Biochemist: The target is an ASCH domain-containing protein from Actinomycetes, and the sequence may be only one domain of it: MDLAPAHQRYWQAYLDQLPAEADDLRNSRVIVEPAGSPAITDHLIDLYLAGTKTAGSGLLADYESAGDPLPRVGDHWVALGASGEPRSILRTESVETHAFRDVPERIAHAEGEGDRTLATWRRLHAEFYAPHLEAWGVEDLEQATVVTEFFALVFGEQGLAE
The binder is a 122-residue nanobody, numbered sequentially along the chain, and it starts as: QVQLQESGGGSVQAGGSLTLSCAASGYSFELYIMGWFRQAPGKENEGVAAINYDGSPITYADSVKGRFTISRDNAKDTVYLRMNSLKPEDTAIYYCASIGVGRRFGPEPLYWGQGTQVTVSS

Backbone model:
């Protein structure tokens, strides 16, 4: 793990609070990124810290097109604020896949977007995905595989005063 | 087809006020987080304020907290930025944007306005 010094200190602070019998997290996959981009990350992190958003979804085709690893249980995300400072750590608690047409209402609720209904979730995600579908090689959104991760805030009271 | 159109920019002396408006069309505006962003000459794009779909929560950059107020009117598909106590450092092109959804590392702003110039003279 090759973290910048400030990020390493933040990660270590989290590890130091864990009980002695906690799982060995030294081998965990730790991702250090802003939420979206530096320009918007503080606003998105505020939603995570408030508990409004506890899941996120993307298309499998997006992951494959970007060459990004799929989420897996036990992943940790050190979410960076606009200046690159760590603001929170989220842990992936579960991962589900569904065809877009089969995404259940509980996922829409957990994602915390709009009025949190399935109808809203479908409309918002269809609108977001539409300009990318050709590049991702998705011919039929309704059958496309959605990857949803559920995550928990596990560290983040430092920096919450924003 | 999607359009975000800013208005209300202009020149003002330090200490003055301006209100920016951003009228949206061609999409489901009421379902998106809306944000105001600015880019000063020679600087990177900065998030100024954001507002959730129903008006709460609201987030401000530290540099504008207490001076700027973001609001939205979903019946009019419009987001506003009221800017008080303006300083020369607030001089920038101001953009409104709709924030897309996605995976946790996910999206950057999805739809952008063309920008409106705000110039604050001393």
């Amino acid at each position: 793990m090759d973290l910048a010094p400030a990020h390493q200190r933040y990660w270590q602070a989290y590890l130091d609070q864990l009980p002695a019998e906690a799982d060995d997290l030294r081998n965990s996959r730790v991702i250090v990124e802003p939420a979206g981009s530096p320009a918007i990350t503080d606003h998105l992190i505020d939603l995570y810290l408030a508990g409004t958003k506890t899941a996120g979804s993307g298309l499998l085709a997006d992951y494959e097109s970007a060459g990004d690893p799929l989420p897996r249980v036990g992943d940790h995300w050190v979410a960076l604020g606009a200046s690159g400072e760590p603001r929170s750590i989220l842990r992936t608690e579960s991962v589900e896949t569904h065809a877009f047409r089969d995404v259940p209402e509980r996922i829409a609720h957990a994602e915390g977007e709009g009025d949190r209904t399935l109808a809203t979730w479908r409309r918002l995600h269809a609108e977001f995905y539409a300009p990318h579908l050709e590049a991702w090689g998705v011919e039929d959104l309704e059958q496309a595989t959605v990857v949803t991760e559920f995550f928990a805030l596990v560290f983040g009271e430092q920096g919450l005063a924003e | 087809q999607v359009q975000l159109q800013e208005s209300g920019g202009g020149s003002v002396q330090a200490g003055g006020s301006l209100t920016l408006s951003c009228a949206a069309s061609g999409y489901s505006f009421e379902l998106y987080i809306m944000g105001w962003f600015r880019q000063a000459p020679g600087k990177e794009n900065e998030g100024v304020a954001a507002i959730n779909y129903d008006g709460s929560p609201i987030t401000y950059a530290d540099s504008v907290k207490g001076r700027f107020t973001i609001s939205r009117d979903n019946a009019k598909d419009t987001v506003y930025l009221r800017m008080n106590s303006l300083k020369p450092e607030d001089t920038a092109i101001y953009y409104c944007a709709s924030i897309g959804v996605g995976r946790r590392f996910g999206p950057e702003p999805l739809y952008w306005g063309q920008g409106t110039q705000v110039t604050v003279s001393s």
Which part of the target does it sit on?

Structural biologist: In the predicted complex, three patches matter. The first is a helical surface with R123, L124, E127 and F128, next to a loop containing G114. The second is another helix with H43, D46 and L47, near the loop residues A39 and I40. The third is a set of acids, D62, D68 and E149, close to the aromatic W77. On the binder, CDR1 covers the first patch: L31 lies against T120 and R123, while Y32 packs on L124 and hydrogen-bonds to E127. CDR2 reaches H43, L47 and G114. CDR3 brings R103 to D62 and D68, R104 to E149, and F105 to I31, E33 and W77. All of this, structures and binding outcomes alike, is computed rather than measured, so experiments could disagree.

Biochemist: Start with I99P in CDR3. Which is predicted to bind more strongly, the mutant or the reference?

Structural biologist: The reference, by a plain margin in the predictions, so it stays. I99 makes only slight contact with the target's I40, and P99 packs on that residue more fully. The contacts therefore don't explain the loss. Proline's rigid ring may suit this loop poorly, but that is an inference.

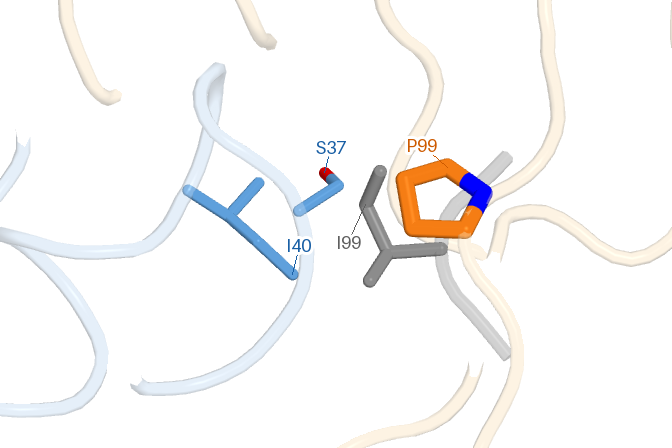
I99P seen close up, with the old side chain in gray, the new one in orange and target residues S37 and I40 in blue. Each close-up shows one of several predicted models, with close polar atoms joined by dashes; the text counts only contacts that most of the models share.

Biochemist: Next, a triple mutant: Y32V in CDR1 with V101N and R103Y in CDR3. Is it a tighter or a looser binder than the reference?

Structural biologist: Much looser, according to the predictions, and the reference is kept. In the reference, Y32 packs on L124 and hydrogen-bonds to E127, V101 sits among E113, L124, H125 and F128, and R103 forms salt bridges with D62 and D68. The mutant's predicted complex is too uncertain to read new contacts from. A likely factor is charge, since tyrosine at 103 cannot pair with those two acids, but the three mutations can't be separated.

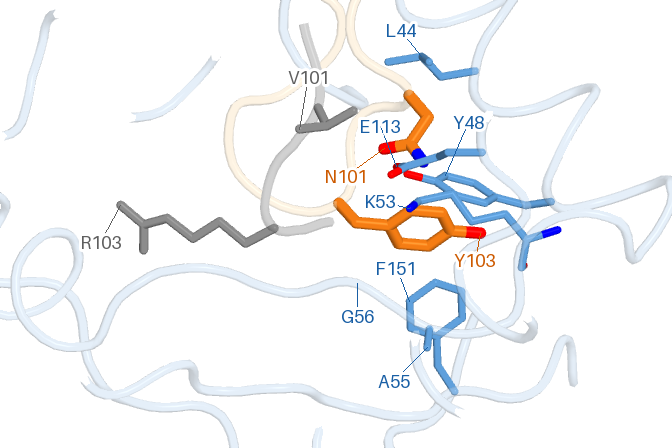
R103Y and V101N, with the mutant laid onto the earlier design's pose, near target residues L44, K53, G56 and E113.

Biochemist: Back to position 99 with a single mutation, I99S. Does it reduce the binder's affinity?

Structural biologist: Yes, the predicted affinity drops by a large amount, and the reference doesn't change. I99 only grazes the target's I40, so the lost contact looks small for such a fall. The mutant's interface isn't predicted confidently either. Serine is smaller and polar, which probably suits a place beside an isoleucine less well.

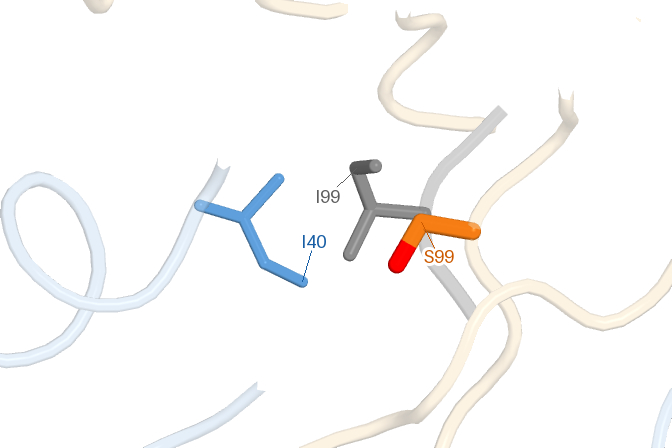
I99S beside target residue I40.

Biochemist: Now S28H, in CDR1. How does it rank against the reference?

Structural biologist: Neither is predicted to be stronger; the two look equivalent, and the reference is retained. S28 hydrogen-bonds to the target's E127, whereas H28 packs against the same residue. One contact seems to stand in for the other, which would fit an even result.

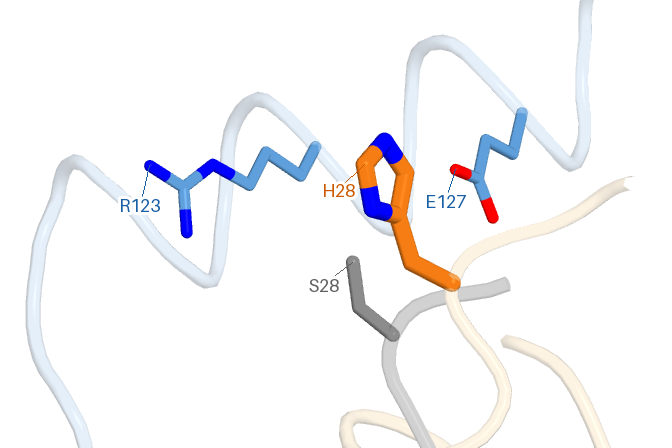
S28H near target residues R123 and E127.

Biochemist: Then L31I and Y32L in CDR1, together with L110I in CDR3. Tighter or looser?

Structural biologist: Looser by a wide margin, in the model's view, so the mutant is dropped. In the reference, L31 packs on T120 and R123, Y32 covers L124 and hydrogen-bonds to E127, and L110 lies on F128. No dependable interface is predicted for the mutant. All three replacements are still greasy, but leucine at 32 has no hydroxyl to offer E127. That may contribute, though the mutations weren't tried apart.

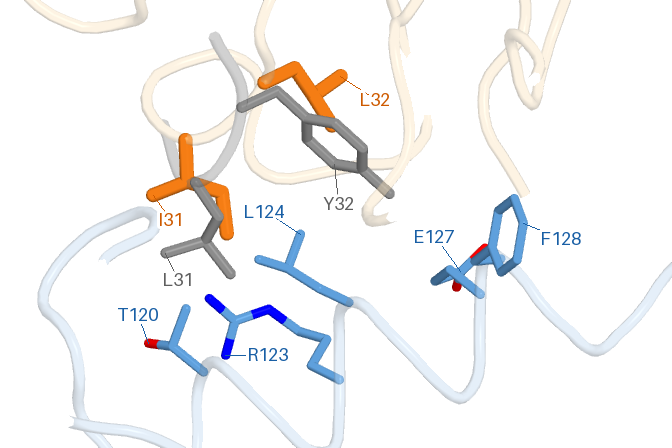
L31I and Y32L near target residues T120, R123, L124 and E127.

Biochemist: What about four at once: L31T and Y32P in CDR1, R104Y and G106L in CDR3? Do they cost affinity?

Structural biologist: Yes, a great deal of it is expected to go, and the reference remains. R104 had packed on W77 and E149 and formed a salt bridge with E149, while G106 made only slight contact with G36. L31 and Y32 had their usual places on the helix. The new arrangement can't be read with confidence. Tyrosine at 104 can't supply the positive charge that E149 pairs with, which is one plausible reason among four mutations.

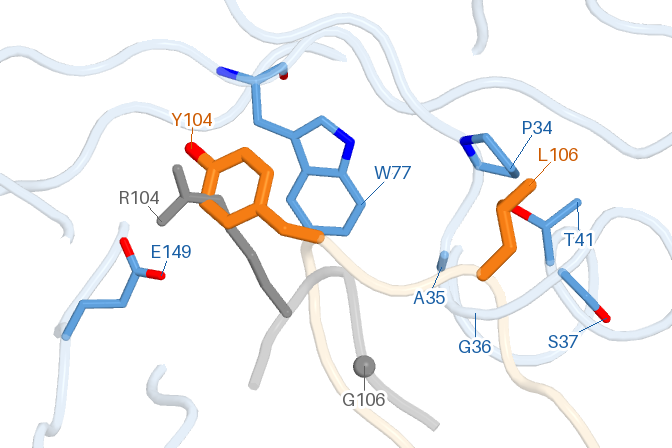
R104Y and G106L, with the mutant laid onto the earlier design's pose, near target residues G36, W77 and E149.

Biochemist: Y53H is a single mutation in CDR2. Which binds more strongly?

Structural biologist: The mutant is predicted to be plainly stronger, and it becomes the new reference. Y53 packs on G114 and its side chain hydrogen-bonds to that residue's backbone. H53 keeps the packing but not the hydrogen bond. Counting contacts would suggest the opposite result; perhaps the smaller ring fits better beside this glycine.

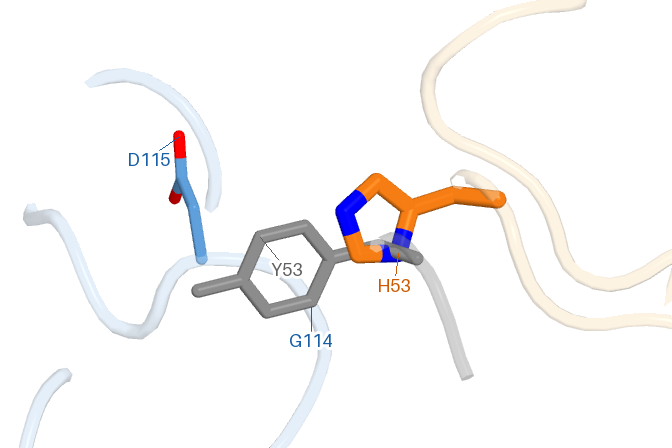
Y53H near target residues G114 and D115.

Biochemist: On that background, P57V in CDR2 joins G100L and L110S in CDR3. Is this mutant tighter or looser?

Structural biologist: Tighter, by a plain step in the predictions, so it takes over as the reference. P57 and G100 had no steady contact with the target. V57 now packs on H43, D46 and L47, and L100 on L124 and F128. S110 only grazes F128, where L110 had packed. The whole pose shifts too: T59 gains a hydrogen bond to D46, while V101 moves off L124 and H125. The new hydrophobic contacts probably help, but the three mutations share the credit.

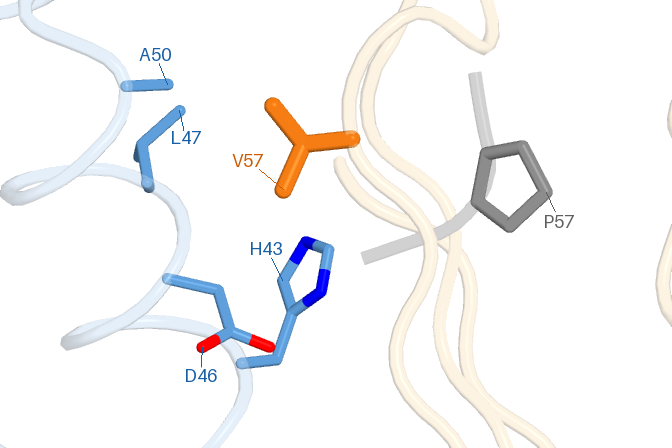
P57V, with the old binder laid onto the new pose, near target residues H43, D46 and L47.

Biochemist: Now S28D in CDR1, with I99P and Y111S in CDR3. Does the affinity fall?

Structural biologist: It does, and steeply, by prediction; the reference holds its place. In this reference, S28 hydrogen-bonds to R123 and E127, I99 packs on I40, and Y111 lightly touches E127. The mutant's contacts can't be read reliably. Aspartate could attract R123 but would repel E127, so its charge may be a problem. I99P also ranked worse on its own, so the blame can't be assigned.

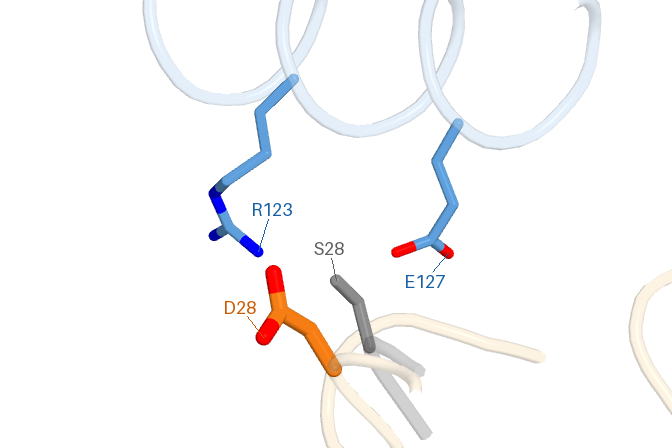
S28D, with the mutant laid onto the earlier design's pose, near target residues R123 and E127.

Biochemist: Next, A50V in CDR2 with G106S and Y111P in CDR3. Which ranks higher, mutant or reference?

Structural biologist: The reference is predicted to bind more strongly, by a plain margin, and it stays. V50 packs on H43 just as A50 did. S106 gains a backbone-to-backbone hydrogen bond with A35, and R104 a salt bridge with E33. Against that, P111 loses Y111's slight contact with E127, L100 leaves L124, and R103 no longer packs on D62. The losses seem to outweigh the gains, though no single mutation stands out.

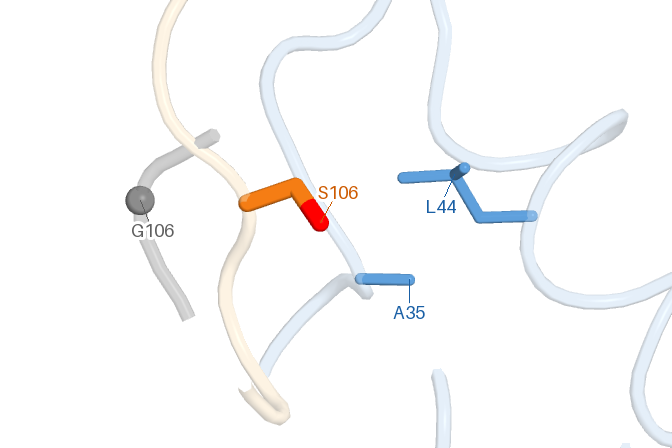
G106S, with the old binder laid onto the new pose, near target residues A35 and L44.

Biochemist: Y27M in CDR1, I58T in CDR2 and F105W in CDR3 come together. Tighter or looser?

Structural biologist: Looser, and heavily so on the predictions, which leaves the reference unchanged. M27 grazes E127 as Y27 did, and T58 loses I58's light touch on H43 and D46. W105 still packs on W77 but not on I31 or E33. Nearby, V57 drops its contacts with H43 and D46. The bulkier tryptophan may fit this spot less well, though it arrives with two other changes.

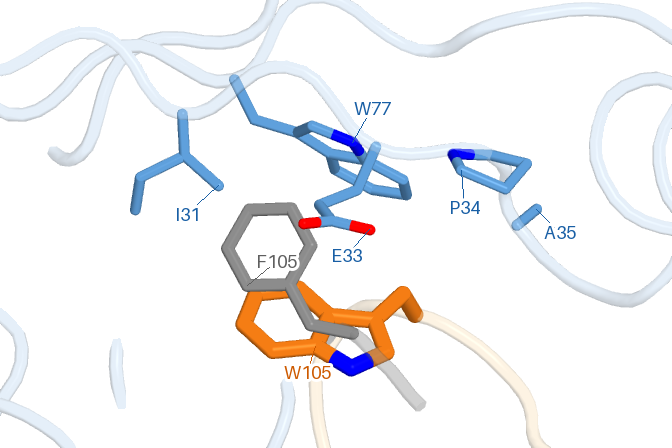
F105W near target residues I31, E33 and W77.

Biochemist: Then G102P alone, in CDR3. Does it reduce affinity?

Structural biologist: No, the predicted affinity holds steady, and the reference carries on. P102 keeps G102's backbone-to-backbone hydrogen bond with S57 and adds packing on F128. Elsewhere, R103 stops packing on D62 and F105 on I31. The gains and losses plausibly cancel.

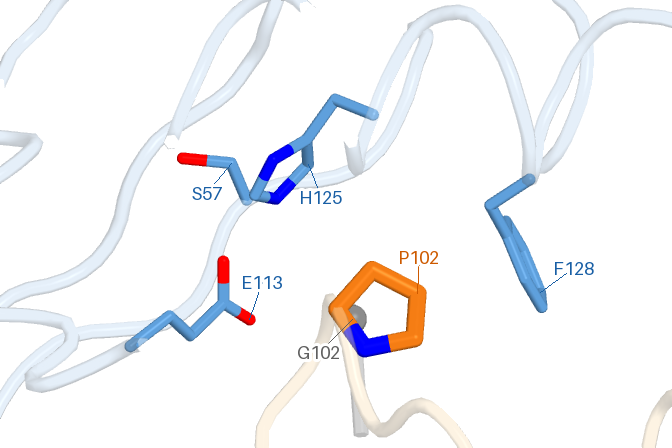
G102P near target residues S57, H125 and F128.

Biochemist: Four more: E30D in CDR1, with I99L, V101Y and S110G in CDR3. How do they compare with the reference?

Structural biologist: The reference comes out far stronger in the predictions and is kept. L99 still packs on I40. D30 loses a slight contact with R123, and G110 one with F128. Y101 leaves L44 and K53 for E113 and L124, and its side chain hydrogen-bonds to the backbone of G114. So the tyrosine finds partners, yet the mutant fares badly. Its bulk may disturb the surroundings, since S28 loses hydrogen bonds to R123 and E127, but the cause isn't isolated.

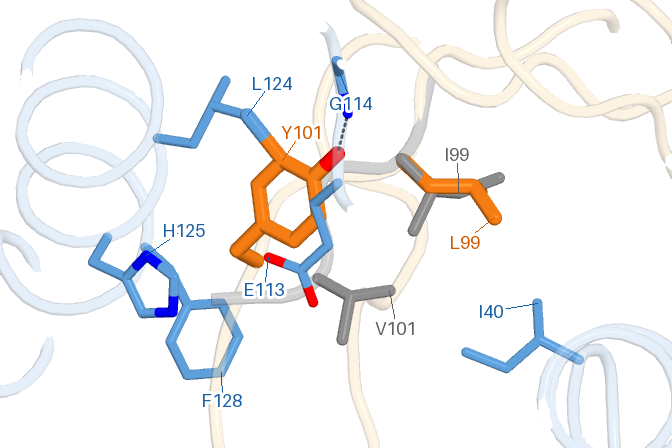
V101Y and I99L, with the old binder laid onto the new pose, near target residues I40, E113, G114 and L124.

Biochemist: Now Y32Q in CDR1, A50V and H53Y in CDR2, and Y111P in CDR3. Is this a tighter binder?

Structural biologist: No, a much looser one is expected, and the reference stands. Q32 only brushes L124 and E127, where Y32 packed on one and hydrogen-bonded to the other. V50 still sits on H43. Y53 regains the hydrogen bond to G114's backbone, and R104 gains a salt bridge with D75, yet neither rescues the mutant. Losing the aromatic ring at 32 is a reasonable suspect, alongside three other mutations.

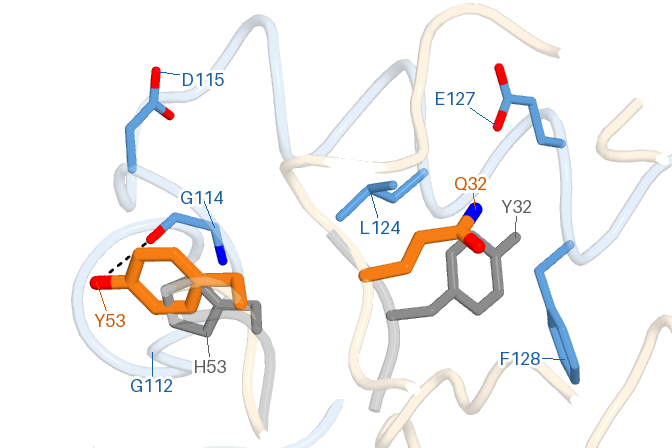
H53Y and Y32Q near target residues G114, L124 and E127.

Biochemist: G102P returns, this time with I51S in CDR2 and F105G and P109L in CDR3. What happens to affinity?

Structural biologist: It is predicted to rise, by a plain margin, and this mutant becomes the reference. P102 packs on F128, and its backbone now hydrogen-bonds to K53 rather than S57. L109 also packs on F128, which P109 didn't reach. S51 grazes H43 as I51 did. G105 gives up F105's packing on I31, E33 and W77 and keeps only faint contact with E33 and D68. Added hydrophobic cover on F128 may make up for that, but the gain belongs to the set; G102P alone had made no difference.

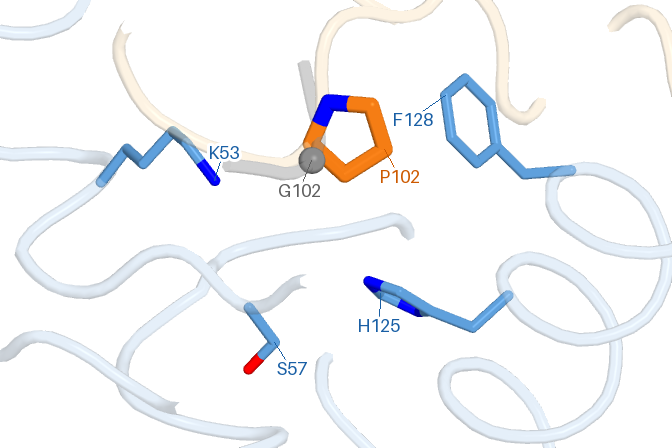
G102P near target residues K53, S57 and F128.

Biochemist: And L100V, a single CDR3 mutation on that background? Which is stronger?

Structural biologist: Neither; the predictions put them level, so the reference is unchanged. L100 packs on both L124 and F128, while the shorter V100 keeps only L124. Other residues already cover F128, which may be why the loss costs so little.

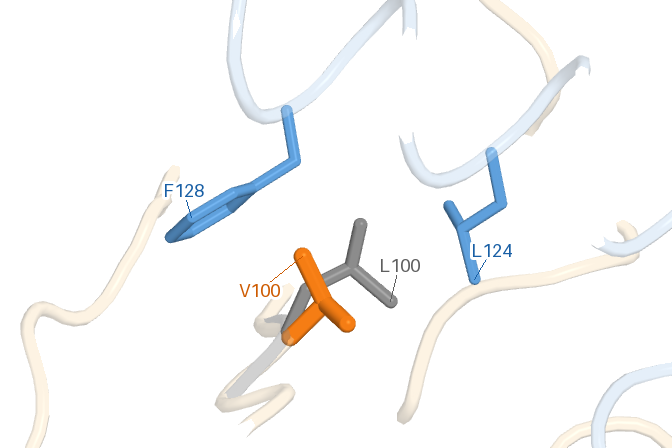
L100V near target residues L124 and F128.

Biochemist: So which design finishes as the overall best?

Structural biologist: The one carrying I51S, G102P, F105G and P109L on top of the earlier Y53H, P57V, G100L and L110S. It is predicted to bind far more strongly than the starting nanobody, with a confident interface: QVQLQESGGGSVQAGGSLTLSCAASGYSFELYIMGWFRQAPGKENEGVAASNHDGSVITYADSVKGRFTISRDNAKDTVYLRMNSLKPEDTAIYYCASILVPRRGGPELSYWGQGTQVTVSS

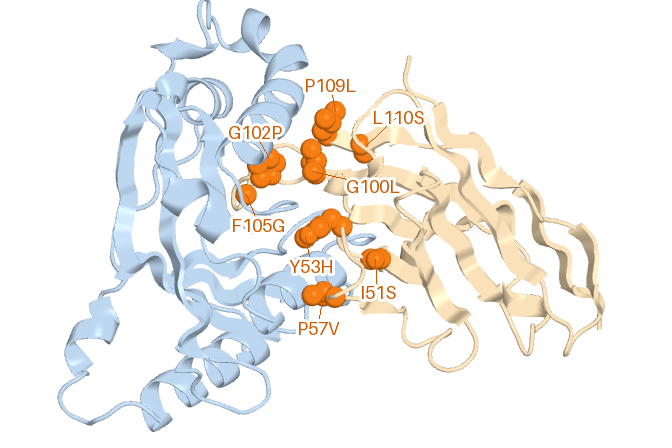
The whole final complex, with the target in pale blue, the binder in pale orange and the side chains that differ from the start as orange spheres.

Biochemist: What does this target want from a binder, then?

Structural biologist: The predictions favor an aromatic with a hydroxyl at position 32, where Y32 meets L124 and E127. Valine, leucine, proline and glutamine there all fall in much weaker mutants, though always with other mutations. Leucine at 31 suits the same helix, with similar doubt. At 28, serine and histidine look equal, and an acid beside E127 is best avoided.

In CDR2, histidine at 53 is the clearest single gain. Valine at 57 offers a hydrophobic face to H43 and L47, and T59 can hydrogen-bond to H43 and D46.

In CDR3, keep arginine at 103 for D62 and D68, and at 104 for E149; the mutants with tyrosine at either site do badly, but never as single changes. Keep isoleucine at 99, since proline and serine each rank worse alone. Around F128, hydrophobic residues at 100, 102 and 109 are favored as part of winning sets, with leucine and valine interchangeable at 100. A large aromatic at 105 isn't essential, because glycine sits there in the best design. Above all, don't judge by contacts alone: Y53H loses a hydrogen bond and is still predicted to bind better.